# Supplementary Note: Sequential Substitutions in an Antibody Fv Directed at a DUF5348 Domain-Containing Protein

The target was the DUF5348 domain-containing protein from *Alicyclobacillus*.

Target sequence: MRVRKAPMAYDQDLWRWVVEGRDAWYSMRAGEDIEIHLGTTSIRGTIHRDEFWSWYIVVNGVPLGLISGKRYTVTITI

Starting design (Fv, numbered sequentially along each chain): VH: EVQLQQSGAELVRPGASVKLSCTASGFTITNYFIHWVKQRPEQGLEWIGRIDPKSGITRYAPKFQDKATITADTSSNTAYLQLSSLTSEDTAVYYCTRTSLSEYYGKAYWGQGTTLTVSS VL: DIQMTQTTSSLSASLGDRVTISCRASQDVREFLNWYQQKPDGTVKLLIYYASKLASGVPSRFSGSGSGTDYSLTISNLEQEDIATYFCQQDYVTPSTFGGGTKLEIK

Predicted structure:
Amino acid sequence: MRVRKAPMAYDQDLWRWVVEGRDAWYSMRAGEDIEIHLGTTSIRGTIHRDEFWSWYIVVNGVPLGLISGKRYTVTITI
Amino acid sequence: EVQLQQSGAELVRPGASVKLSCTASGFTITNYFIHWVKQRPEQGLEWIGRIDPKSGITRYAPKFQDKATITADTSSNTAYLQLSSLTSEDTAVYYCTRTSLSEYYGKAYWGQGTTLTVSS
Amino acid sequence: DIQMTQTTSSLSASLGDRVTISCRASQDVREFLNWYQQKPDGTVKLLIYYASKLASGVPSRFSGSGSGTDYSLTISNLEQEDIATYFCQQDYVTPSTFGGGTKLEIK
Repeated sequence: MRVRKAPMAYDQDLWRWVVEGRDAWYSMRAGEDIEIHLGTTSIRGTIHRDEFWSWYIVVNGVPLGLISGKRYTVTITI
Repeated sequence: EVQLQQSGAELVRPGASVKLSCTASGFTITNYFIHWVKQRPEQGLEWIGRIDPKSGITRYAPKFQDKATITADTSSNTAYLQLSSLTSEDTAVYYCTRTSLSEYYGKAYWGQGTTLTVSS
Repeated sequence: DIQMTQTTSSLSASLGDRVTISCRASQDVREFLNWYQQKPDGTVKLLIYYASKLASGVPSRFSGSGSGTDYSLTISNLEQEDIATYFCQQDYVTPSTFGGGTKLEIK
């Protein structure tokens, strides 16, 4: 099942990113596929967490940081 | 020392409303989500919902969407659970909780519980 | 909603025993699985989070394991103070849900 174009925000108490689907909210686990929407385009990668519980995405082998205060628009498969 | 102190036991009639309180000491509630949990002997523990006291934003389990209202007063460091249209199904112990789960430590604090009895 | 099942509702054991309490989720909870201890007086403590991480201040005789839908809590060298009811909880999907509990009693 795909959760399409849903907000994703950082949960400071649980130290994880949460996708706010219409019917339910989903915690992201490291290694899961993620599509981040940037206006009319998107980037596809996987979400990861390092040994210090800092989160990032990997897009074509390149690590890109996530800004903890920012809300992203994402599509995920659950 | 971190504590969540809950209001005392309540005995109320069906159809009424009740407002339970949860006062934090040892920390400022604006820095954490405050959750509410219902416990009945036969149904176990049920998550009611949570509030971000800084923003006032709440999230509820669907079962409690039309039953519960969670609020916070940051000036008194207190969270509240209001339950409406009370029935015997609302007879339970209610807990407030705060949780922090990180790489290096995990900690949860639960209030002592408030017993609500709904009786005619 | 994700249903959490603890098929054993009560368990009897002797002091010094090693006991294992099981918890099964209706769907993969991605190791977002916590264990709580509720003492007879109602006091609740977090024991294990993220399936296997030991919570602050919890004795190392408690451990958690599992992945996917199947999780367990193990208590080694059972002590009198371990008389309690043990609940699993998933916090992968909102609403968070709890298992029905396993009451641990001393023979």

All structures and binding outcomes described here were computed from modeled complexes of target and binder; none was measured.

## Candidate 1: VH E103M with VL Y92L

When VH E103M and VL Y92L were introduced together into the starting design, the complex with the target was predicted to be weaker. In the starting design, VH Glu103 in CDR-H3 hydrogen-bonded to target Trp53 and lay against it. VL Tyr92 in CDR-L3 packed against target Tyr26 and Ser27 and held Ser27 through backbone hydrogen bonds. Neither replacement could be placed reliably in the model. Both substitutions removed polar or aromatic character, which may have cost contacts on either side of the interface, but the pair does not show which mattered more. The starting design was retained.

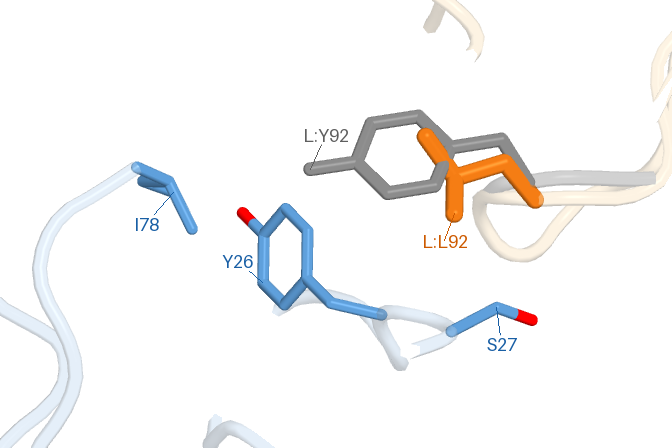
Close-up of VL Y92L laid onto the earlier design's pose, with the old side chain in gray, the new one in orange, and target Tyr26, Ser27 and Ile78 in blue. Each close-up shows one of several predicted models, with close polar atoms joined by dashes; the text goes by what most predictions agree on, which may be fewer bonds.

## Candidate 2: VL F32S

If VL F32S was introduced, the predicted verdict for binding was impairment. Phe32 sits in CDR-L1, where its ring covered target Arg16, Ser27, Met28 and Arg29. The model offered no dependable position for Ser32. A likely reason is size: serine is too small to cover the surface that the phenylalanine ring had occupied. The substitution was not carried forward.

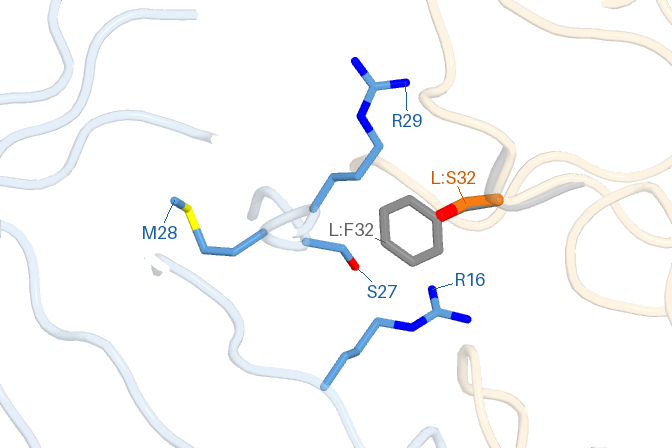
Close-up of VL F32S laid onto the earlier design's pose, with target Arg16, Ser27, Met28 and Arg29.

## Candidate 3: VH S100E

The complex between the target and the VH S100E variant was predicted to bind more tightly than the starting design. Residue 100 lies in CDR-H3. Ser100 had only grazed target Asp13, and Glu100 made similarly slight contact with Asp13 and Trp15. Elsewhere, VL Tyr92 lost one of its backbone hydrogen bonds to target Ser27. These contacts do not explain the gain; a glutamate near an aspartate would, if anything, be expected to meet some repulsion. S100E was nevertheless carried forward, and this variant became the best design so far.

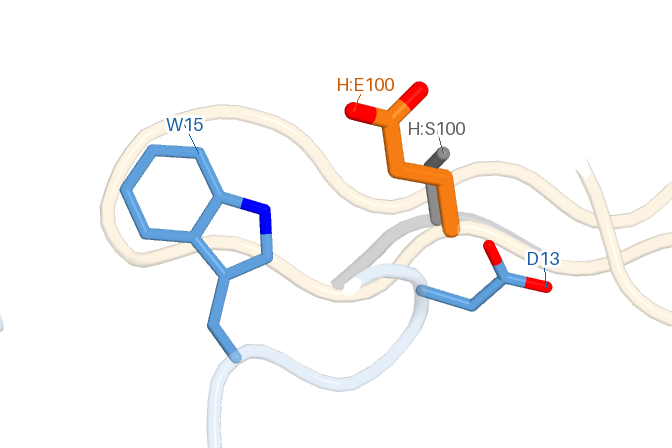
Close-up of VH S100E, with target Asp13 and Trp15.

## Candidate 4: VH Y32I with VL Y92E

For binding to the target, VH Y32I combined with VL Y92E was predicted to be harmful, and by a large margin. VH Tyr32 in CDR-H1 had packed against target Asp13, while VL Tyr92 had lain on target Tyr26 and Ser27, with a backbone-to-backbone hydrogen bond to Ser27. Neither new side chain settled into a trustworthy position. Each substitution removed an aromatic ring from the interface, a plausible common cause, although their separate shares cannot be told apart. Both were dropped.

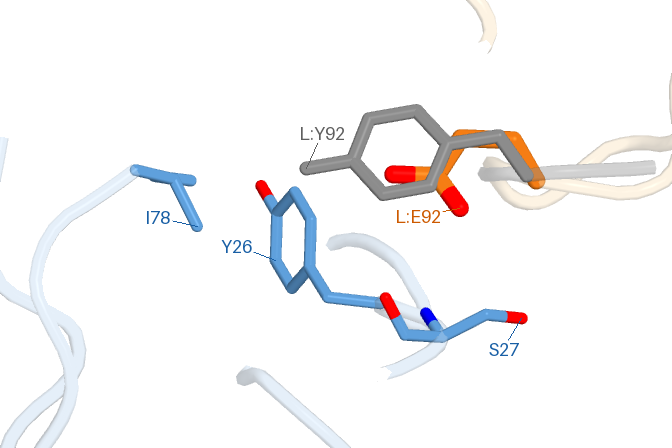
Close-up of VL Y92E, with target Tyr26, Ser27 and Ile78.

## Candidate 5: VH F33Y

Were the binder to take on VH F33Y, the predicted result would be essentially no change in binding. Phe33, in CDR-H1, packed against target Asp11 and Asp13, and its backbone hydrogen-bonded to Asp13. Tyr33 kept that hydrogen bond and the packing on Asp11, but no longer packed on Asp13. The two side chains are both aromatic and similar in size, which probably accounts for the close match. The best design so far kept Phe33.

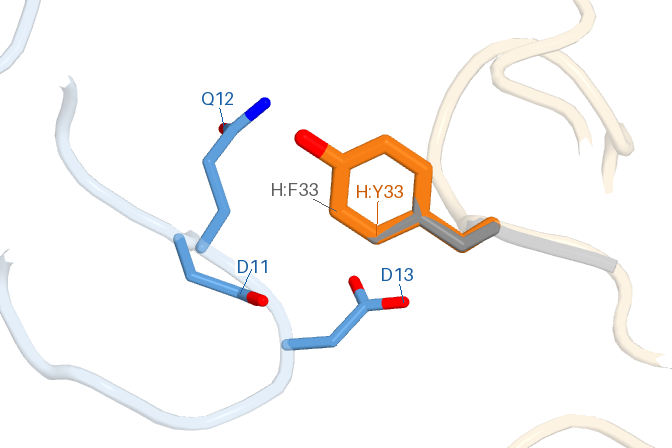
Close-up of VH F33Y, with target Asp11, Gln12 and Asp13.

## Candidate 6: VH Y32N with VL T94Y

With VH Y32N and VL T94Y included, the binder was predicted to underperform the best design so far by a wide margin. VH Tyr32 had packed on target Asp13. VL Thr94, in CDR-L3, had packed on target Trp25 and joined it through a backbone-to-backbone hydrogen bond. The modeled positions of both replacements were too uncertain to interpret. Asparagine gave up the ring at VH 32, and tyrosine brought much more bulk to VL 94; either change, or both, could underlie the loss. Neither was kept.

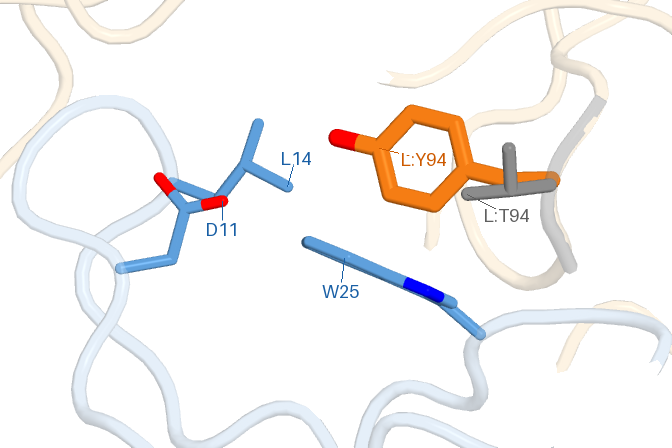
Close-up of VL T94Y, with target Asp11, Leu14 and Trp25.

## Candidate 7: VH Y104F

When VH Y104F was introduced, the complex with the target was predicted to be about as tight as before. Tyr104, in CDR-H3, had made only passing contact with target Glu51 and Phe52. Phe104 packed more fully on Phe52, and neighboring VH Glu103 also came to rest against Phe52. The added contact brought no predicted benefit, which suggests that the hydroxyl of Tyr104 was contributing little. The best design so far was left unchanged.

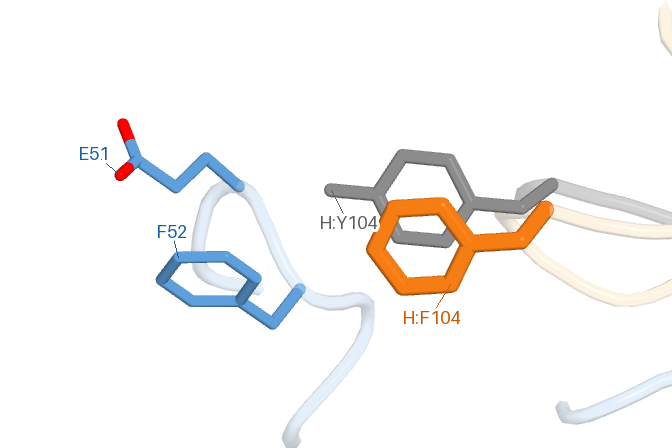
Close-up of VH Y104F, with target Glu51 and Phe52.

## Candidate 8: VL F32Y

If VL F32Y was introduced, the predicted verdict for binding was improvement. Phe32 had packed on target Arg16, Ser27, Met28 and Arg29. Tyr32 retained the first three of these contacts, and its side chain added a hydrogen bond to the backbone of Met28. VL Tyr92 also regained its second backbone hydrogen bond to target Ser27. Tyrosine probably suited this site because it preserved the aromatic ring while adding a polar group. F32Y was carried forward, giving a new best design so far.

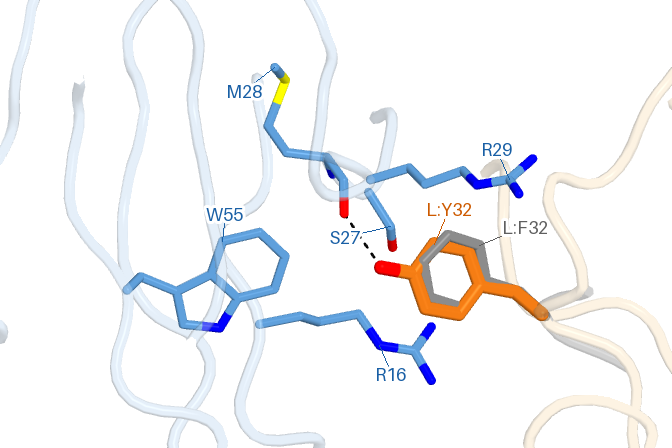
Close-up of VL F32Y, with target Arg16, Ser27, Met28, Arg29 and Trp55.

## Candidate 9: VH Y32K

The complex between the target and the VH Y32K variant was predicted to bind less tightly than the best design so far. Tyr32 had packed on target Asp13, whereas Lys32 made only faint contact with Gln12 and Asp13. A positive charge beside an aspartate might look attractive, but no salt bridge appeared in the model. Loss of the aromatic ring seems the likelier influence. Tyr32 remained in place.

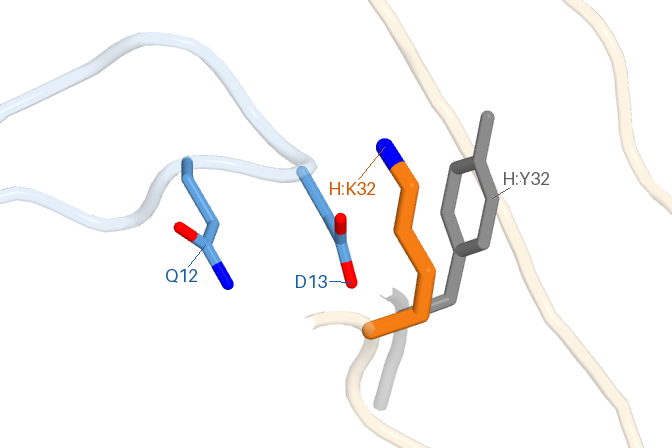
Close-up of VH Y32K, with target Gln12 and Asp13.

## Candidate 10: VL Y92K

For binding to the target, VL Y92K was predicted to be harmful. Lys92 preserved the backbone-to-backbone hydrogen bond with target Ser27, and its side chain formed another to the Ser27 backbone, but the packing of Tyr92 on Tyr26 and Ser27 disappeared. Around target Arg29, VL Arg30 gained a backbone hydrogen bond, VL Tyr32 gained packing, and VL Tyr50 gained a hydrogen bond. These additions evidently did not compensate in the prediction, perhaps because the aromatic surface at position 92 was missing. The substitution was set aside.

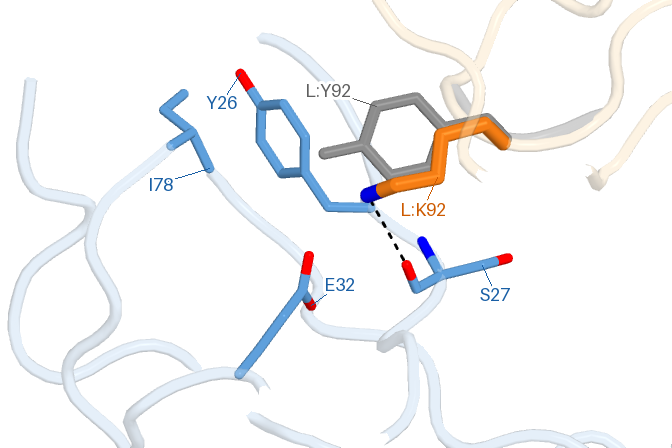
Close-up of VL Y92K, with target Tyr26, Ser27, Glu32 and Ile78.

## Candidate 11: VH Y32H with VH F33Y

Were the binder to take on VH Y32H and VH F33Y together, the predicted result would be an improvement in binding. His32 still packed on target Asp13 and added a hydrogen bond to it. Tyr33 matched Phe33 in packing on Asp11 and Asp13 and in its backbone hydrogen bond to Asp13. Because F33Y alone had made almost no predicted difference in an earlier background, His32 is the likelier contributor, perhaps by pairing a ring with polarity beside Asp13. It was not tested alone, however, so a joint effect remains possible. Both substitutions entered the best design so far.

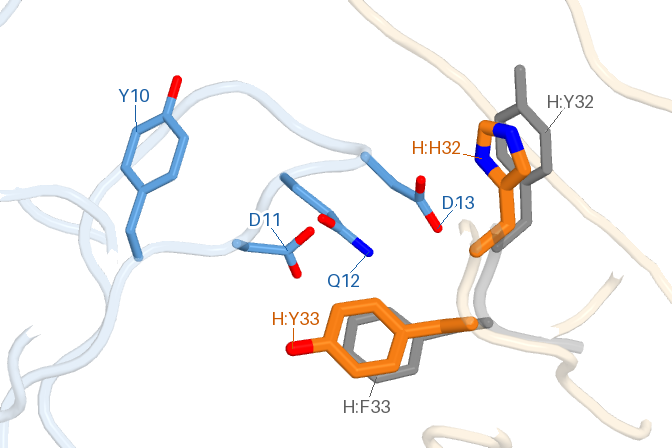
Close-up of VH Y32H and VH F33Y, with target Tyr10, Asp11, Gln12 and Asp13.

## Candidate 12: VL E31S with VL V93I

With VL E31S and VL V93I included, the binder was predicted to underperform the best design so far by a wide margin. Glu31, in CDR-L1, had formed a salt bridge with target Arg29; Ser31 made no lasting contact with the target. In CDR-L3, Ile93 packed on target Tyr26 just as Val93 had. Removal of a negative charge opposite Arg29 is the clearest visible loss, but the added bulk at position 93 cannot be excluded as a cause. Neither substitution was retained.

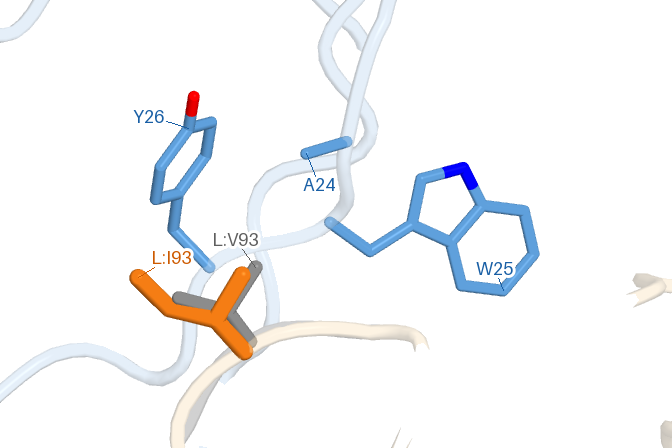
Close-up of VL V93I, with target Ala24, Trp25 and Tyr26.

## Candidate 13: VL Y32R

When VL Y32R was introduced, the complex with the target was predicted to be much weaker. Tyr32 had packed on target Arg16, Ser27 and Met28 and hydrogen-bonded to the Met28 backbone. The model could not position Arg32 with any certainty. Exchanging a neutral ring for a positive charge near target Arg16 and Arg29 probably invited repulsion. Tyr32 was kept.

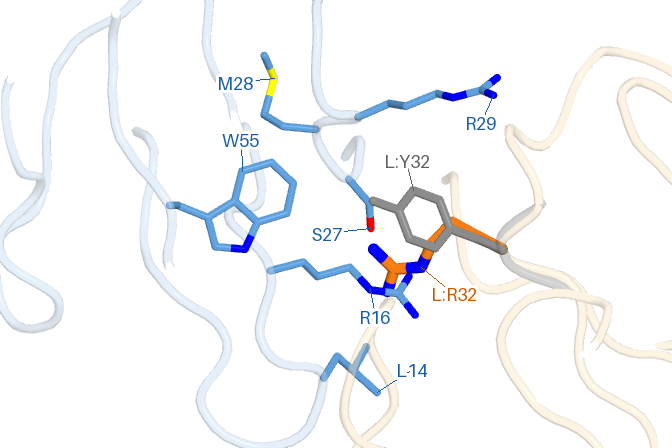
Close-up of VL Y32R laid onto the earlier design's pose, with target Leu14, Arg16, Ser27, Met28, Arg29 and Trp55.

## Candidate 14: VH Y104L with VH Y105D

If VH Y104L and VH Y105D were introduced together, the predicted verdict for binding was improvement. Tyr104 had only skimmed target Phe52, and Tyr105 had made no stable contact with the target. Neither Leu104 nor Asp105 made one either. Farther away, VL Asp28 gained a salt bridge with target Arg29, while VH Glu103 lost its hydrogen bond to Trp53. The direct contacts therefore leave the gain unexplained, and the two substitutions cannot be separated. Both were carried forward in a new best design so far.

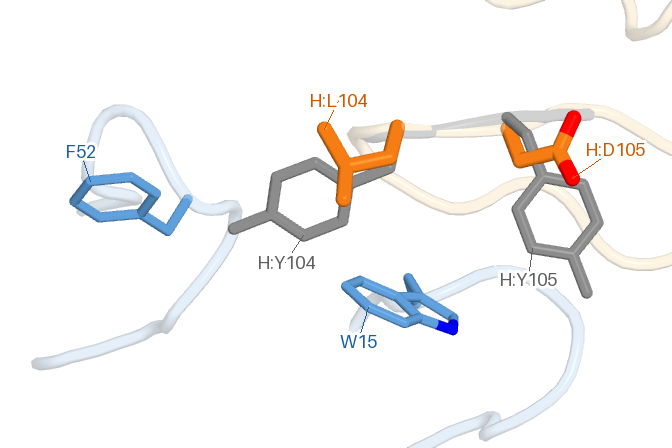
Close-up of VH Y104L and VH Y105D, with target Trp15 and Phe52.

## Candidate 15: VL V93A

The complex between the target and the VL V93A variant was predicted to bind more tightly than the best design so far. Ala93 still packed on target Tyr26. Its neighbors gained contacts: VL Tyr92 now packed on Tyr26 as well, and the side chain of VL Thr94 hydrogen-bonded to the backbone of Trp25. The smaller alanine may have allowed the adjacent residues to fit better. V93A was carried forward.

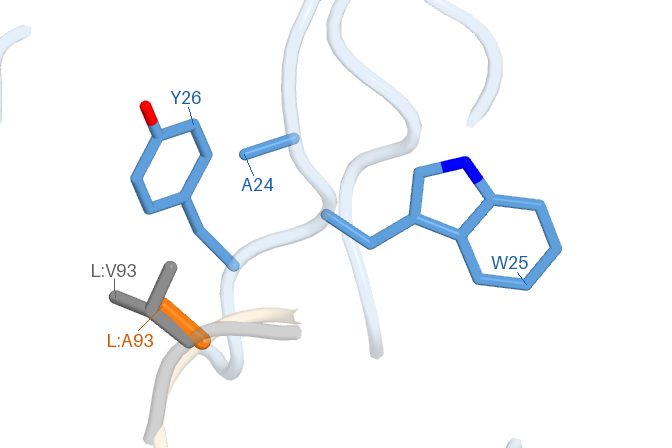
Close-up of VL V93A, with target Ala24, Trp25 and Tyr26.

## Candidate 16: VL Y92K, in the updated background

For binding to the target, VL Y92K was predicted to be harmful here too, this time by a large margin. Lys92 again kept hydrogen bonds to target Ser27 but lost the packing on Tyr26 and Ser27. VH Arg59 gained a hydrogen bond to the Asp23 backbone and packing on Ala24, and VL Arg30 gained a backbone hydrogen bond to Arg29. Meanwhile, the salt bridge between VL Asp28 and target Arg29 was lost. The missing aromatic packing remains the simplest explanation, with the broken salt bridge a possible addition. Tyr92 stayed.

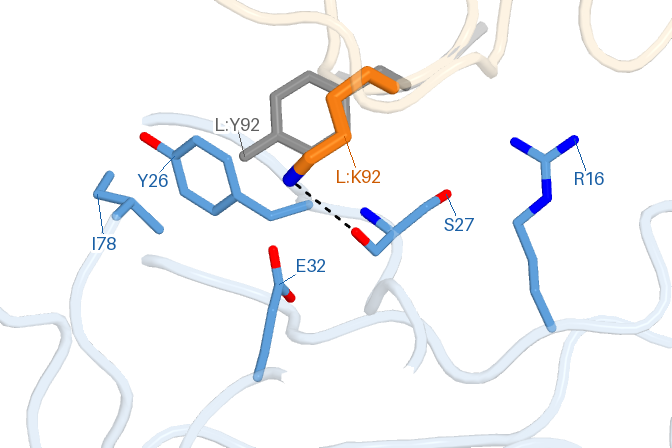
Close-up of VL Y92K in the updated background, with target Arg16, Tyr26, Ser27, Glu32 and Ile78.

## Candidate 17: VH E103I with VL D28Y

Were the binder to take on VH E103I and VL D28Y together, the predicted result would be a loss of binding. VH Glu103 had packed on target Phe52 and Trp53; Ile103 kept both contacts and added Trp15. VL Asp28, in CDR-L1, had formed a salt bridge with target Arg29, whereas Tyr28 found no stable partner. VL Glu31 took up a salt bridge with Arg29, and VL Arg30 no longer sat close to that like-charged residue. Loss of the negative charge at VL 28 may have outweighed these gains, but the contribution of E103I is unresolved. Neither substitution was adopted.

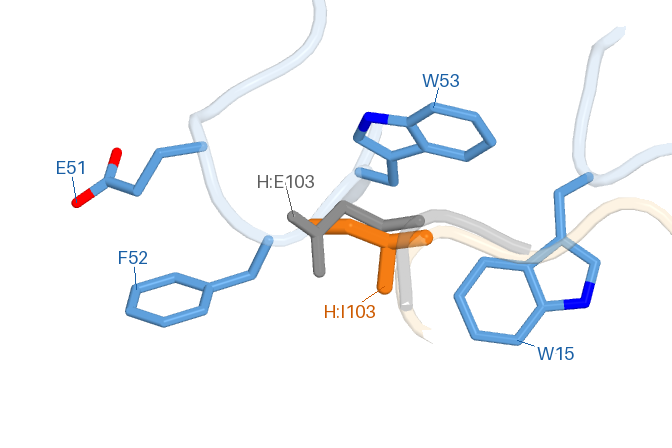
Close-up of VH E103I, with target Trp15, Glu51, Phe52 and Trp53.

## Final design

The best design overall was the one reached with VL V93A. Relative to the starting design, it carried VH Y32H, F33Y, S100E, Y104L and Y105D, and VL F32Y and V93A. Its predicted advantage over the starting design was large.

Final design: VH: EVQLQQSGAELVRPGASVKLSCTASGFTITNHYIHWVKQRPEQGLEWIGRIDPKSGITRYAPKFQDKATITADTSSNTAYLQLSSLTSEDTAVYYCTRTELSELDGKAYWGQGTTLTVSS VL: DIQMTQTTSSLSASLGDRVTISCRASQDVREYLNWYQQKPDGTVKLLIYYASKLASGVPSRFSGSGSGTDYSLTISNLEQEDIATYFCQQDYATPSTFGGGTKLEIK

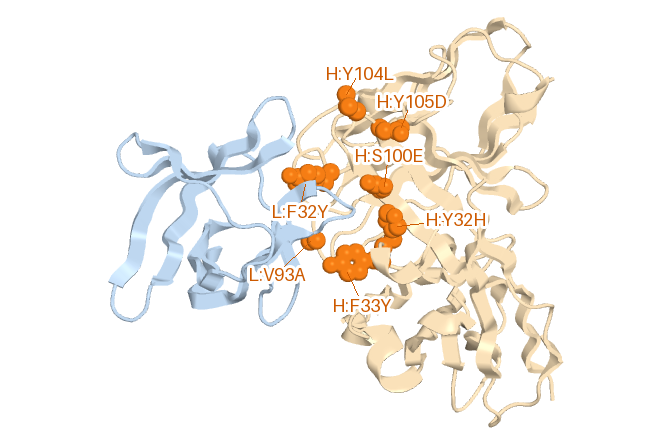
The whole final complex, with the target in pale blue, the binder in pale orange, and the side chains that differ from the starting design shown as orange spheres.

## What this target wants from a binder

The predictions favor aromatic side chains at the center of the light-chain contact. At VL 92, tyrosine packed on target Tyr26 and Ser27, and leucine, glutamate and lysine were all predicted to be worse, although only lysine was tested alone. At VL 32, a ring with a polar group was favored: tyrosine surpassed phenylalanine, while serine and arginine fell short. Positive charge is best avoided at VL 32, close to target Arg16 and Arg29.

Around Arg29, the predictions lean toward negative charge. VL Asp28 and Glu31 both formed salt bridges there, and the candidates that removed either one were weaker, though each also carried a second substitution. At VL 93, a small side chain was favored; alanine improved on valine, while the poor result for isoleucine was clouded by E31S. VL 94 is probably best left as threonine, since tyrosine appeared only in a much weaker pair.

On the heavy chain, a ring at VH 32 beside target Asp13 appears useful, with histidine the most promising, although it was tested only alongside F33Y. Lysine was weaker there despite its opposite charge, and isoleucine and asparagine appeared only in much weaker pairs. VH 33 accepted either phenylalanine or tyrosine. Glutamate at VH 103 is a cautious preference, since methionine and isoleucine were each tested with another substitution.

Changes at VH 100, 104 and 105 are harder to turn into rules. S100E and the Y104L and Y105D pair were predicted to help without contacts that explain why, whereas Y104F made little difference. Finally, the final model retains salt bridges from VH Arg50 to target Asp11 and from VL Asp91 to target Arg16. Neither position was varied, so their importance is a reasonable expectation from charge pairing, not a tested result.